# Fitting a helical minibinder to a thioredoxin-like protein

The starting design is a highly charged, 64-residue minibinder with three helices, and the prediction finds no definite place for it on its target, a thioredoxin-like fold domain-containing protein from Bacteroidales.

Target sequence: MKYLKYFLLAGIVLITSSSYTTGTSKVSEGIYPGNLMPDLKLENEEGSKLDLKYLRGVKVLVNFWAAYDADSHMKNVLLWNALKKEKNPLVMVSVAFDRNKAVFEKTLSMDGIDKAYQFLDMNGNDSEIYQKYQLGKGFKNYLIDENGVIIAMNLTPARLNEILENETL

Starting design: MSKRERRRRIIRKARKLRKLFDEEEAKAYERFLERLERREDDDDDDEYLEVMKEFLKGFGIDVD

A model of the two together, with the target as the first chain:
């Protein structure tokens, strides 16, 4: 196994963690791997609220999608199904950008996906989230670690399974 | 019916869902369907088509 790449990420930490703070161990907020993912404050159709920063302590897969975008719709289904098969305590959070609430609700019902962490932003491409994550260039997903740091993006189900296997052994 | 003929039938029926979307959304939806229609067949298409079939069924469109 090539721990050198992990040790380059942890090696930056190792050099700084030789009992000294070198001043760059802080994680910048941003939308790319290595960044602290900006907070998401969401409310689902049942009135349940989610604040992403309250999920520290577990890994989270954040998926952005829309029913009108069949590729991201398929990924929402397939990623959710892959996580149901895993023993790992990974939480999936999804945000859809369809402007028609009935389309969103019907899509989830037919997909057989639990609504608990499925959210709708009816502002579509006018959404603050949509603009901040640059979803006009394509819908994306993010895997964030227990500290809220983005460790991967744009995962397929196969790539997600690889990551989960390697982390848990 | 061949796998390619089944795909084209599903895509043709999927175009009926365009009316669920506003104009910008519908353009994105149609662009995806056009790419799927032109793409050479591969094993990943089966997963796409199954998701699409369930989606169509949910809106009352029978694929088979």
């Amino acid at each position: 196994m090539k721990y050198l790449k992990y040790f380059l990420l942890a090696g930056i930490v190792l050099i700084t963690s030789s009992s000294y703070t070198t001043g760059t161990s802080k994680v910048s907020e941003g939308i790319y791997p290595g960044n602290l993912m900006p907070d998401l404050k969401l409310e689902n159709e049942e009135g349940s609220k989610l604040d992403l920063k309250y999920l520290r302590g577990v890994k989270v897969l954040v998926n952005f999608w829309a029913a009108y975008d069949a590729d991201s719709h398929m990924k929402n289904v397939l990623l959710w199904n892959a996580l149901k098969k895993e023993k790992n305590p990974l939480v999936m959070v999804s945000v859809a950008f369809d402007r028609n609430k009935a389309v969103f609700e019907k899509t989830l019902s037919m997909d057989g996906i639990d609504k608990a962490y499925q959210f709708l932003d009816m502002n579509g491409n006018d959404s603050e989230i949509y603009q901040k994550y640059q979803l006009g260039k394509g819908f994306k997903n993010y895997l964030i670690d227990e500290n809220g740091v983005i460790i991967a993006m744009n995962l397929t189900p196969a790539r997600l399974n690889e990551i989960l296997e390697n982390e848990t052994l | 019916m061949s796998k390619r003929e089944r795909r084209r039938r599903i895509i043709r029926k999927a175009r009926k869902l365009r009316k669920l979307f506003d104009e910008e959304e519908a353009k994105a939806y149609e662009r995806f369907l056009e790419r799927l229609e032109r793409r050479e067949d591969d094993d990943d298409d089966d997963e796409y088509l199954e998701v699409m079939k369930e989606f169509l069924k949910g809106f009352g469109i029978d694929v088979d």

None of these binders has been made or assayed, so every structure and binding effect here is computed. Each step makes one or two replacements in the running best, the most favorable binder up to that point.

## Step 1

With Glu25Val and Phe32Leu, both in helix 2, the design is predicted to bind worse. Neither version settles reliably on the target, so no contact can explain the difference, and the starting design stays.

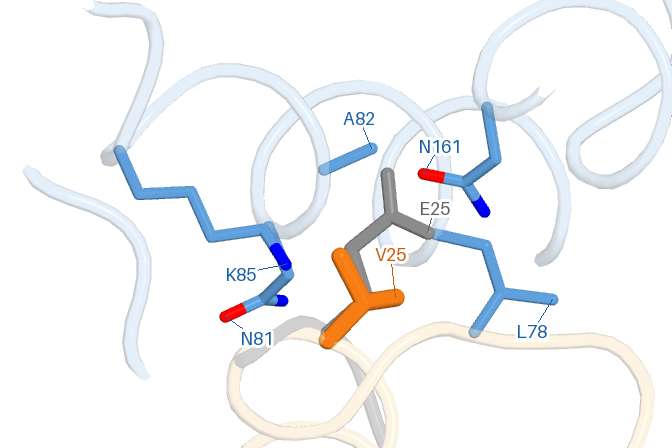
Glu25Val near target Leu78, Asn81 and Lys85, with the old binder overlaid on the new pose: old side chain gray, new one orange, target residues blue. In every panel, a dashed line is a polar contact in that particular model; a bond that most other predictions lack is treated as absent in the text.

## Step 2

Phe21Ile, in the first loop, and Glu25Lys together underperform in silico. They remove a ring and reverse a charge, but the binder's placement is still too uncertain to interpret either change. Both are dropped.

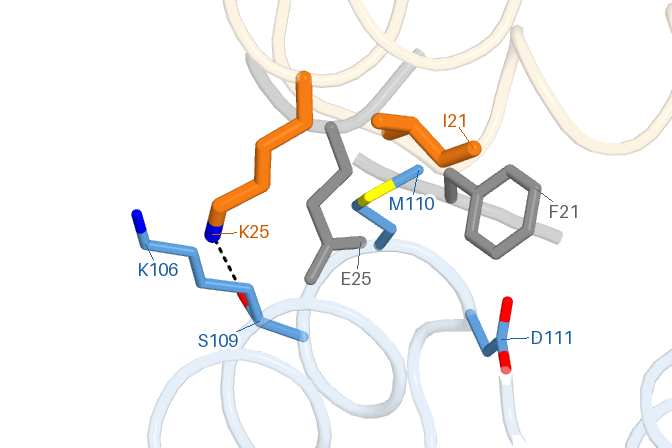
Glu25Lys and Phe21Ile near target Lys106, Met110 and Asp111, with the old binder overlaid on the new pose.

## Step 3

Phe59Ile, in helix 3, is predicted to weaken binding. The loss belongs to this one exchange of a ring for a branched chain, although there is no trustworthy interface to say why. Phenylalanine stays.

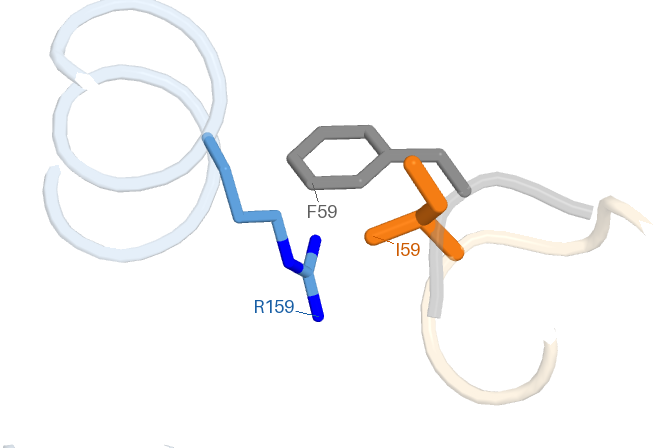
Phe59Ile near target Arg159, with the old binder overlaid on the new pose.

## Step 4

Tyr48Lys and Glu54Arg, both in helix 3, make predicted binding far stronger. The binder now has a defined seat, with its Lys48 against target Met74 and its Arg54 against target Met110. The long aliphatic stems suit methionine, and the added positive charge may suit nearby target aspartates. The credit cannot be divided, and both enter the running best.

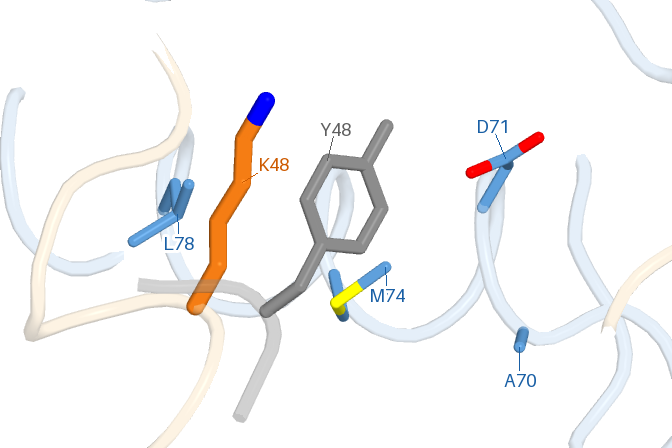
Tyr48Lys with target Ala70, Asp71, Met74 and Leu78.

## Step 5

Lys27Arg in helix 2 and Asp44Tyr in the second loop outperform the running best in silico by a wide margin. Binder position 27 makes no lasting contact in either form, while Tyr44 reaches target Met74, which the aspartate did not. Covering methionine with a ring is a plausible source of the gain, though it is not isolated. Both are carried forward.

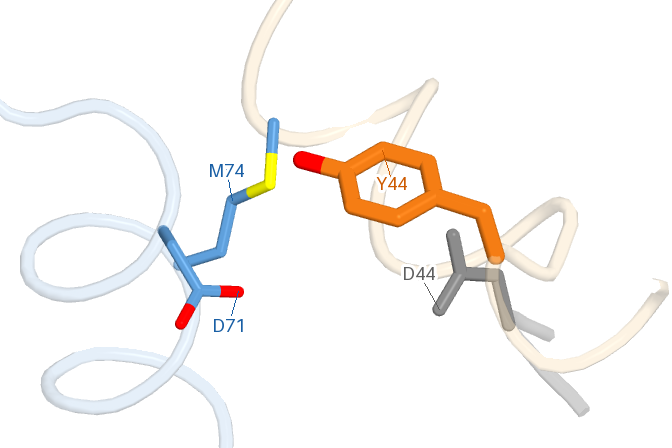
Asp44Tyr with target Asp71 and Met74.

## Step 6

After Val51Leu and Phe59Tyr in helix 3, predicted binding is much weaker. Binder Val51 nestles against target His73, Met74 and Val77, and leucine loses the last of these. Binder Tyr59 keeps target Lys106 but gives up Val103. Binder Lys48 and Met52 also lose packing, suggesting that the larger side chains unseat the helix despite new contacts elsewhere. Neither is kept.

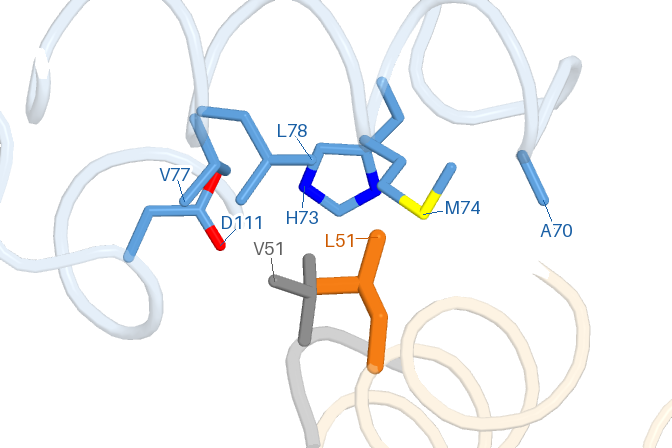
Val51Leu with target His73, Met74, Val77 and Leu78.

## Step 7

Glu24Gln with Glu47Leu is predicted to bind far worse. In the running best, Glu24 hydrogen-bonds to target Asn125 and Glu47 lies against target Leu78. The variant can no longer be placed reliably, leaving it unclear which glutamate is missed, and both are restored.

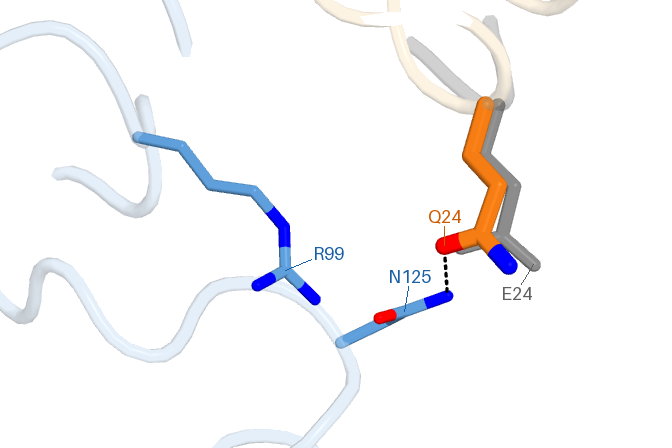
Glu24Gln with target Arg99 and Asn125.

## Step 8

Leu20Ser in helix 1, paired with Phe59Tyr, underperforms badly in silico and is discarded. Binder Leu20 and Phe59 both cover target Val103, whereas serine only grazes it and tyrosine again leaves it. Uncovering this hydrophobic spot probably hurts, and binder Arg54 also loses its hydrogen bond to the backbone of target Met110.

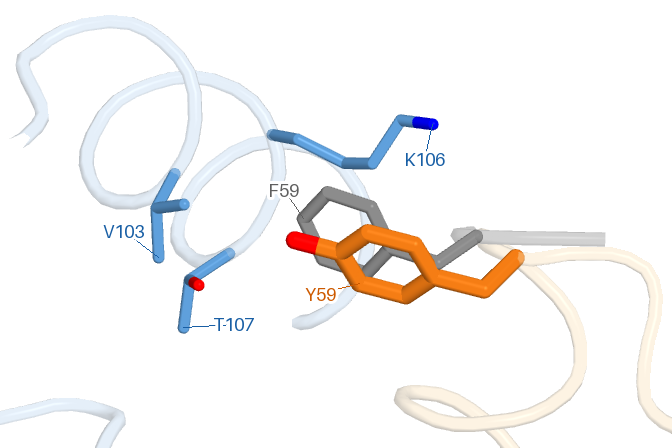
Phe59Tyr with target Val103, Lys106 and Thr107.

## Step 9

Glu25Leu and Tyr44Ile are predicted to weaken binding greatly, and neither is retained. Binder Glu25, despite the like charge of nearby target Asp98, rests on target Tyr68 and hydrogen-bonds to the Arg99 backbone, a bond leucine's side chain cannot make. The binder ring on target Met74 goes too. Either loss might explain why the variant has no clear seat.

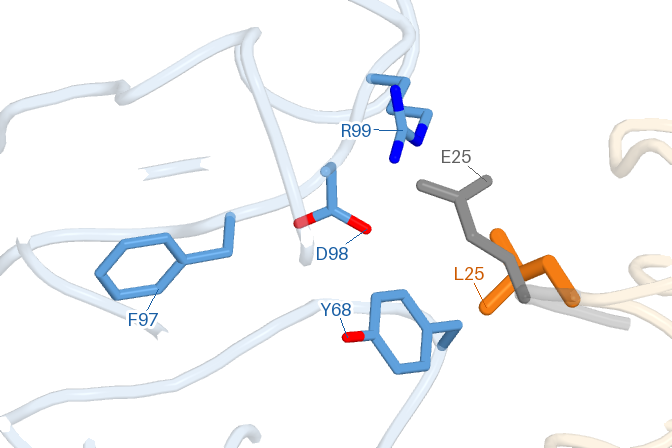
Glu25Leu with target Tyr68, Asp98 and Arg99, the variant overlaid on the earlier design's pose.

## Step 10

Lys57Thr, in helix 3, leaves predicted binding about the same. The lysine leans on target Met110, which the shorter threonine scarcely reaches, while the backbone of binder Gly58 gains a hydrogen bond to target Lys106. The methionine contact seems either minor or compensated. Lysine stays.

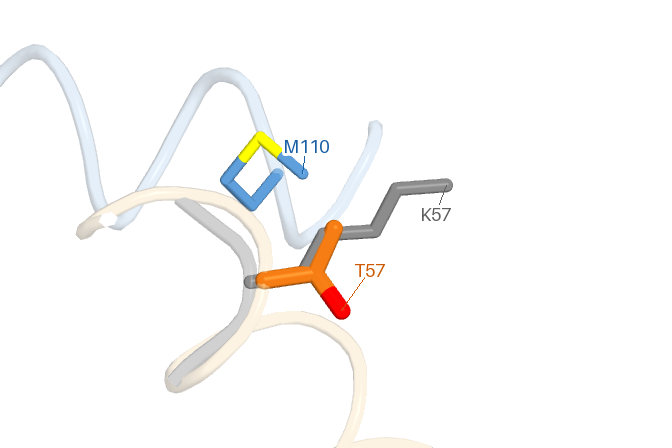
Lys57Thr with target Met110.

## Step 11

With Asp45Leu, at the start of helix 3, the design is predicted to bind much worse. Neither side chain holds a target contact, so the effect looks indirect, perhaps because aspartate stabilizes the helix's first turn. Binder Lys48 trades target Leu78 for a salt bridge to Asp71, and binder Met52 leaves target Met74. The aspartate is kept.

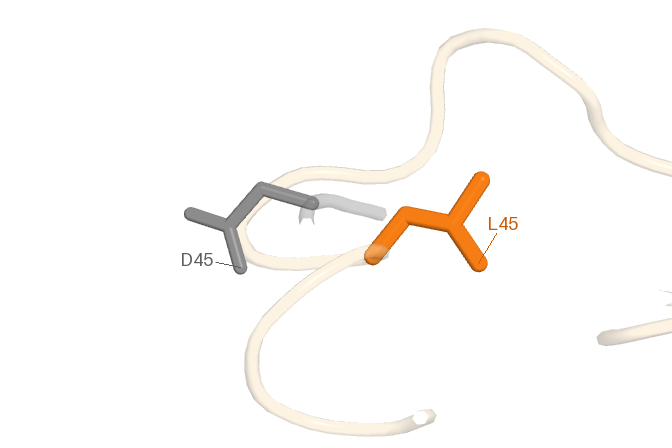
Asp45Leu, with the old binder overlaid on the new pose and no target residue near enough to draw.

## Step 12

Leu36Trp, in helix 2, is predicted to strengthen binding. Leucine has no stable partner on the target, but the larger indole reaches Met74, a good match of aromatic ring and sulfur-bearing chain. Binder Tyr44 moves from that methionine onto target Leu78 and Pro157, and binder Arg39 gains a salt bridge with target Asp71. The wider coverage probably explains the gain, and Trp36 joins the running best.

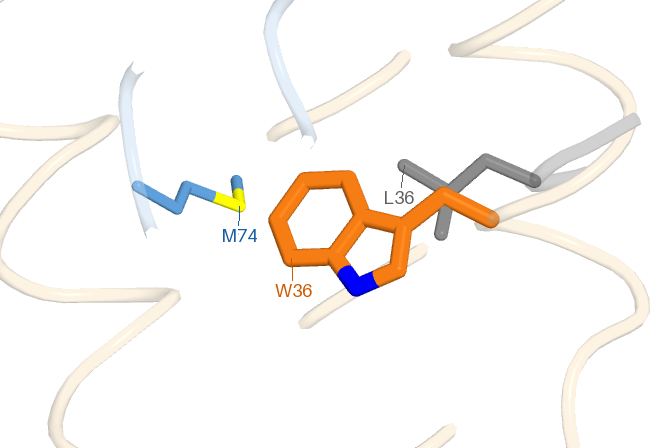
Leu36Trp with target Met74.

## Step 13

Asp22Thr in the first loop and Glu47Asp in helix 3 give weaker predicted binding. Binder Thr22 still touches target Arg99 but cannot form the aspartate's salt bridge. Binder Asp47 stays on target Leu78, yet binder Trp36 and Met52 come off target Met74. Lost charge pairing and looser packing could both contribute, and the pair is set aside.

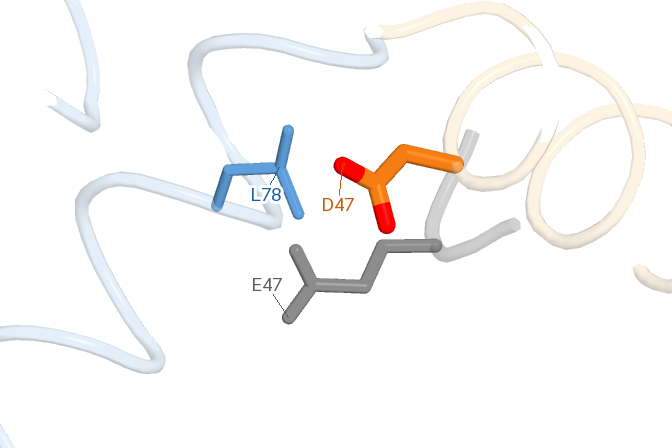
Glu47Asp with target Leu78.

## Step 14

Tyr44Phe with Lys57Arg roughly matches the running best in silico and is not adopted. Phenylalanine keeps the packing against target Leu78, Pro157 and Ala158 but loses the hydrogen bond to Asn161, suggesting that the ring matters more than the hydroxyl. Binder position 57 only brushes target Met110 either way.

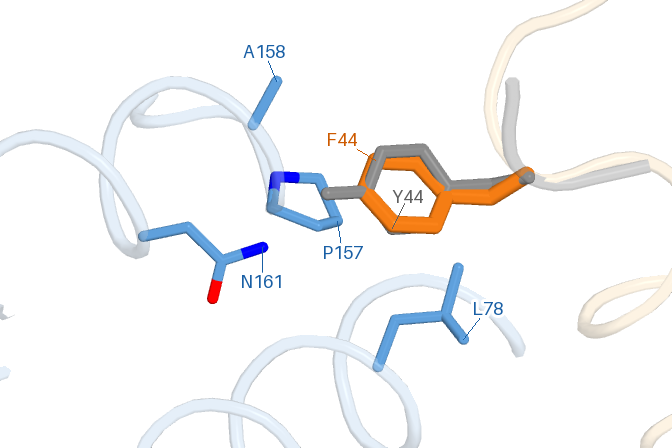
Tyr44Phe with target Leu78, Pro157, Ala158 and Asn161.

## Step 15

Ala28Val in helix 2, combined with Val51Leu, underperforms in silico. Binder Val28 adds target Asp69 to its Tyr68 contact, and binder Leu51 keeps the valine's partners. Elsewhere, binder Trp36, Arg39 and Lys48 lose target Met74, Asp71 and Leu78, respectively. Extra bulk at snug positions may prop the interface open, and the smaller residues remain.

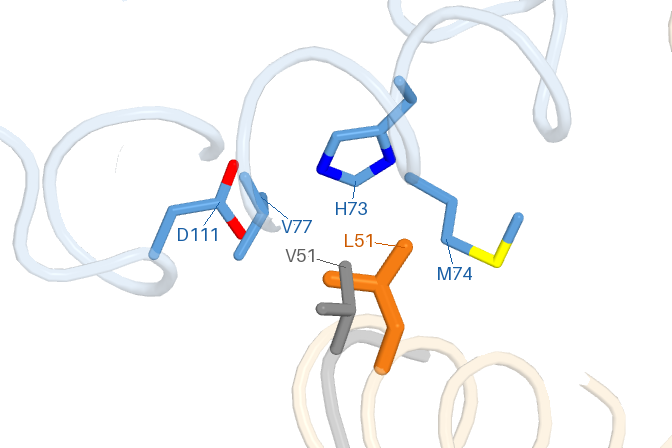
Val51Leu with target His73, Met74, Val77 and Asp111.

## Step 16

Phe32Ser, in helix 2, is predicted to bind better and becomes the running best. The phenylalanine lies against target Ala70, Asp71 and Met74, while serine sits on Asp69 and Ala70 and hydrogen-bonds to the Ala70 backbone. Binder Arg35 now forms salt bridges with both target aspartates, and binder Glu47 hydrogen-bonds to target Asn81. A small polar residue apparently gives the helix better access to this acidic patch.

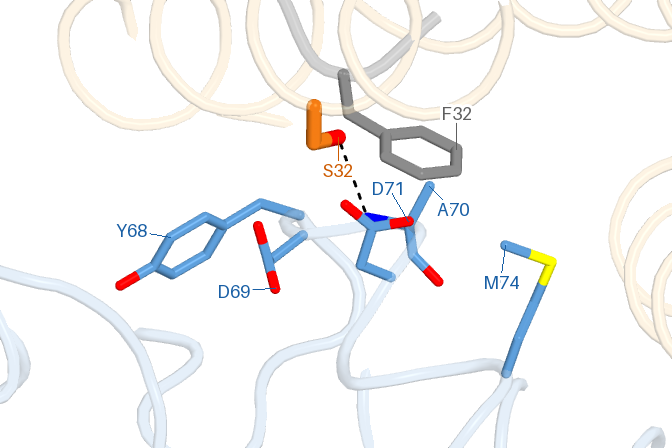
Phe32Ser with target Asp69, Ala70, Asp71 and Met74.

## Step 17

Arg39Phe in the second loop and Lys48Arg make little difference to predicted binding. Binder Phe39 replaces the salt bridge to target Asp71 with simple packing, and binder Arg48 touches target Met74 but no longer Leu78. The bridge may be dispensable because binder Arg35 already pairs with that aspartate. The running best is unchanged.

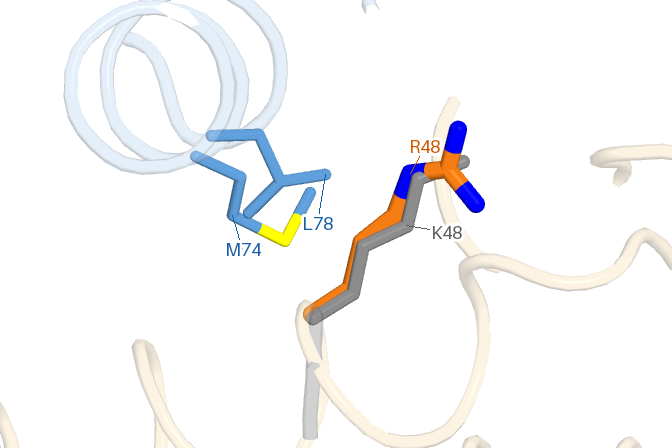
Lys48Arg with target Met74 and Leu78.

## Step 18

Lys48Arg alone is predicted to bind about as well as the running best, which keeps its lysine. Either long stem can lie across target Met74 and Leu78. The salt bridge from binder Arg39 to target Asp71 disappears again without evident cost.

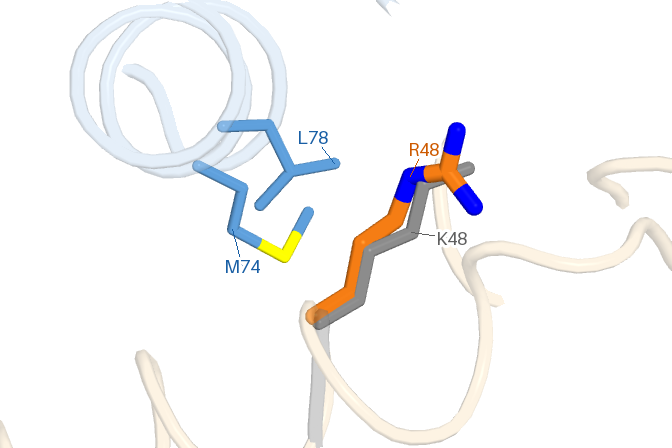
Lys48Arg beside target Met74 and Leu78.

## Step 19

With Glu24Leu in helix 2, predicted binding is essentially unchanged. Glutamate forms a salt bridge with target Arg99 and a hydrogen bond to Asn125, while leucine merely skims both. Those polar contacts may do little more than repay the cost of shedding water. The replacement is not carried forward.

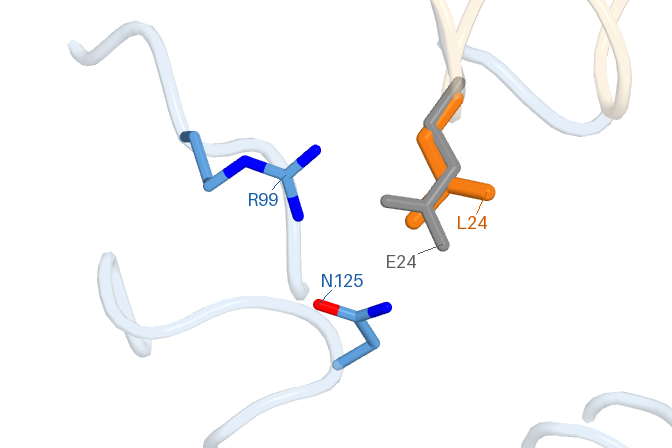
Glu24Leu with target Arg99 and Asn125.

## The best design

The overall best comes from step 16 and is predicted to bind far better than the start. It carries Lys27Arg, Phe32Ser, Leu36Trp, Asp44Tyr, Tyr48Lys and Glu54Arg.

Final sequence: MSKRERRRRIIRKARKLRKLFDEEEARAYERSLERWERREDDDYDDEKLEVMKRFLKGFGIDVD

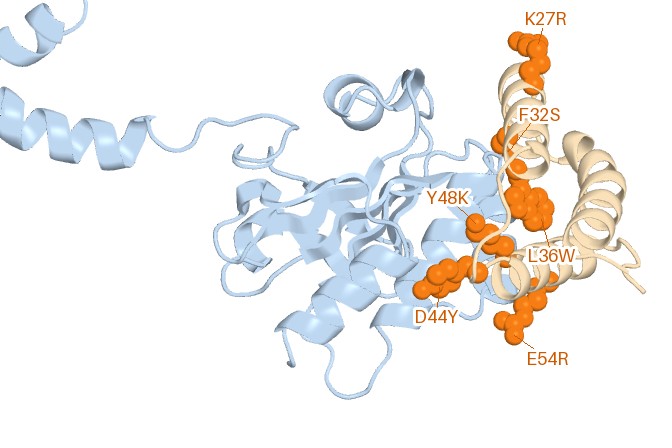
The final complex, with the target pale blue, the binder pale orange and side chains that differ from the start as orange spheres.

## What this target wants from a binder

The predictions favor broad cover of the hydrophobic patch around target Met74 and Leu78. The binder supplies a large aromatic at 36, a ring at 44, a long-stemmed lysine or arginine at 48, a compact valine at 51 and methionine at 52. Further along, binder Phe55 meets target Ala67, His73 and Thr107, and binder Phe59 covers target Val103.

At target Asp69 and Asp71, the predictions favor a small hydrogen-bonding residue at binder position 32, with Arg35 supplying the opposite charge. Binder Phe21, Ala28 and Tyr29 surround target Tyr68, while binder Asp22 and Glu25 engage target Arg99. Binder positions 24, 39 and 57 appear more tolerant.

The clearest thing to avoid is leucine in place of binder Asp45, even though that position has no lasting target contact. The predictions also discourage extra bulk at binder positions 28 and 51, tyrosine at 59, serine at 20 and loss of the acids at 22 and 25, though these cautions rest on paired replacements.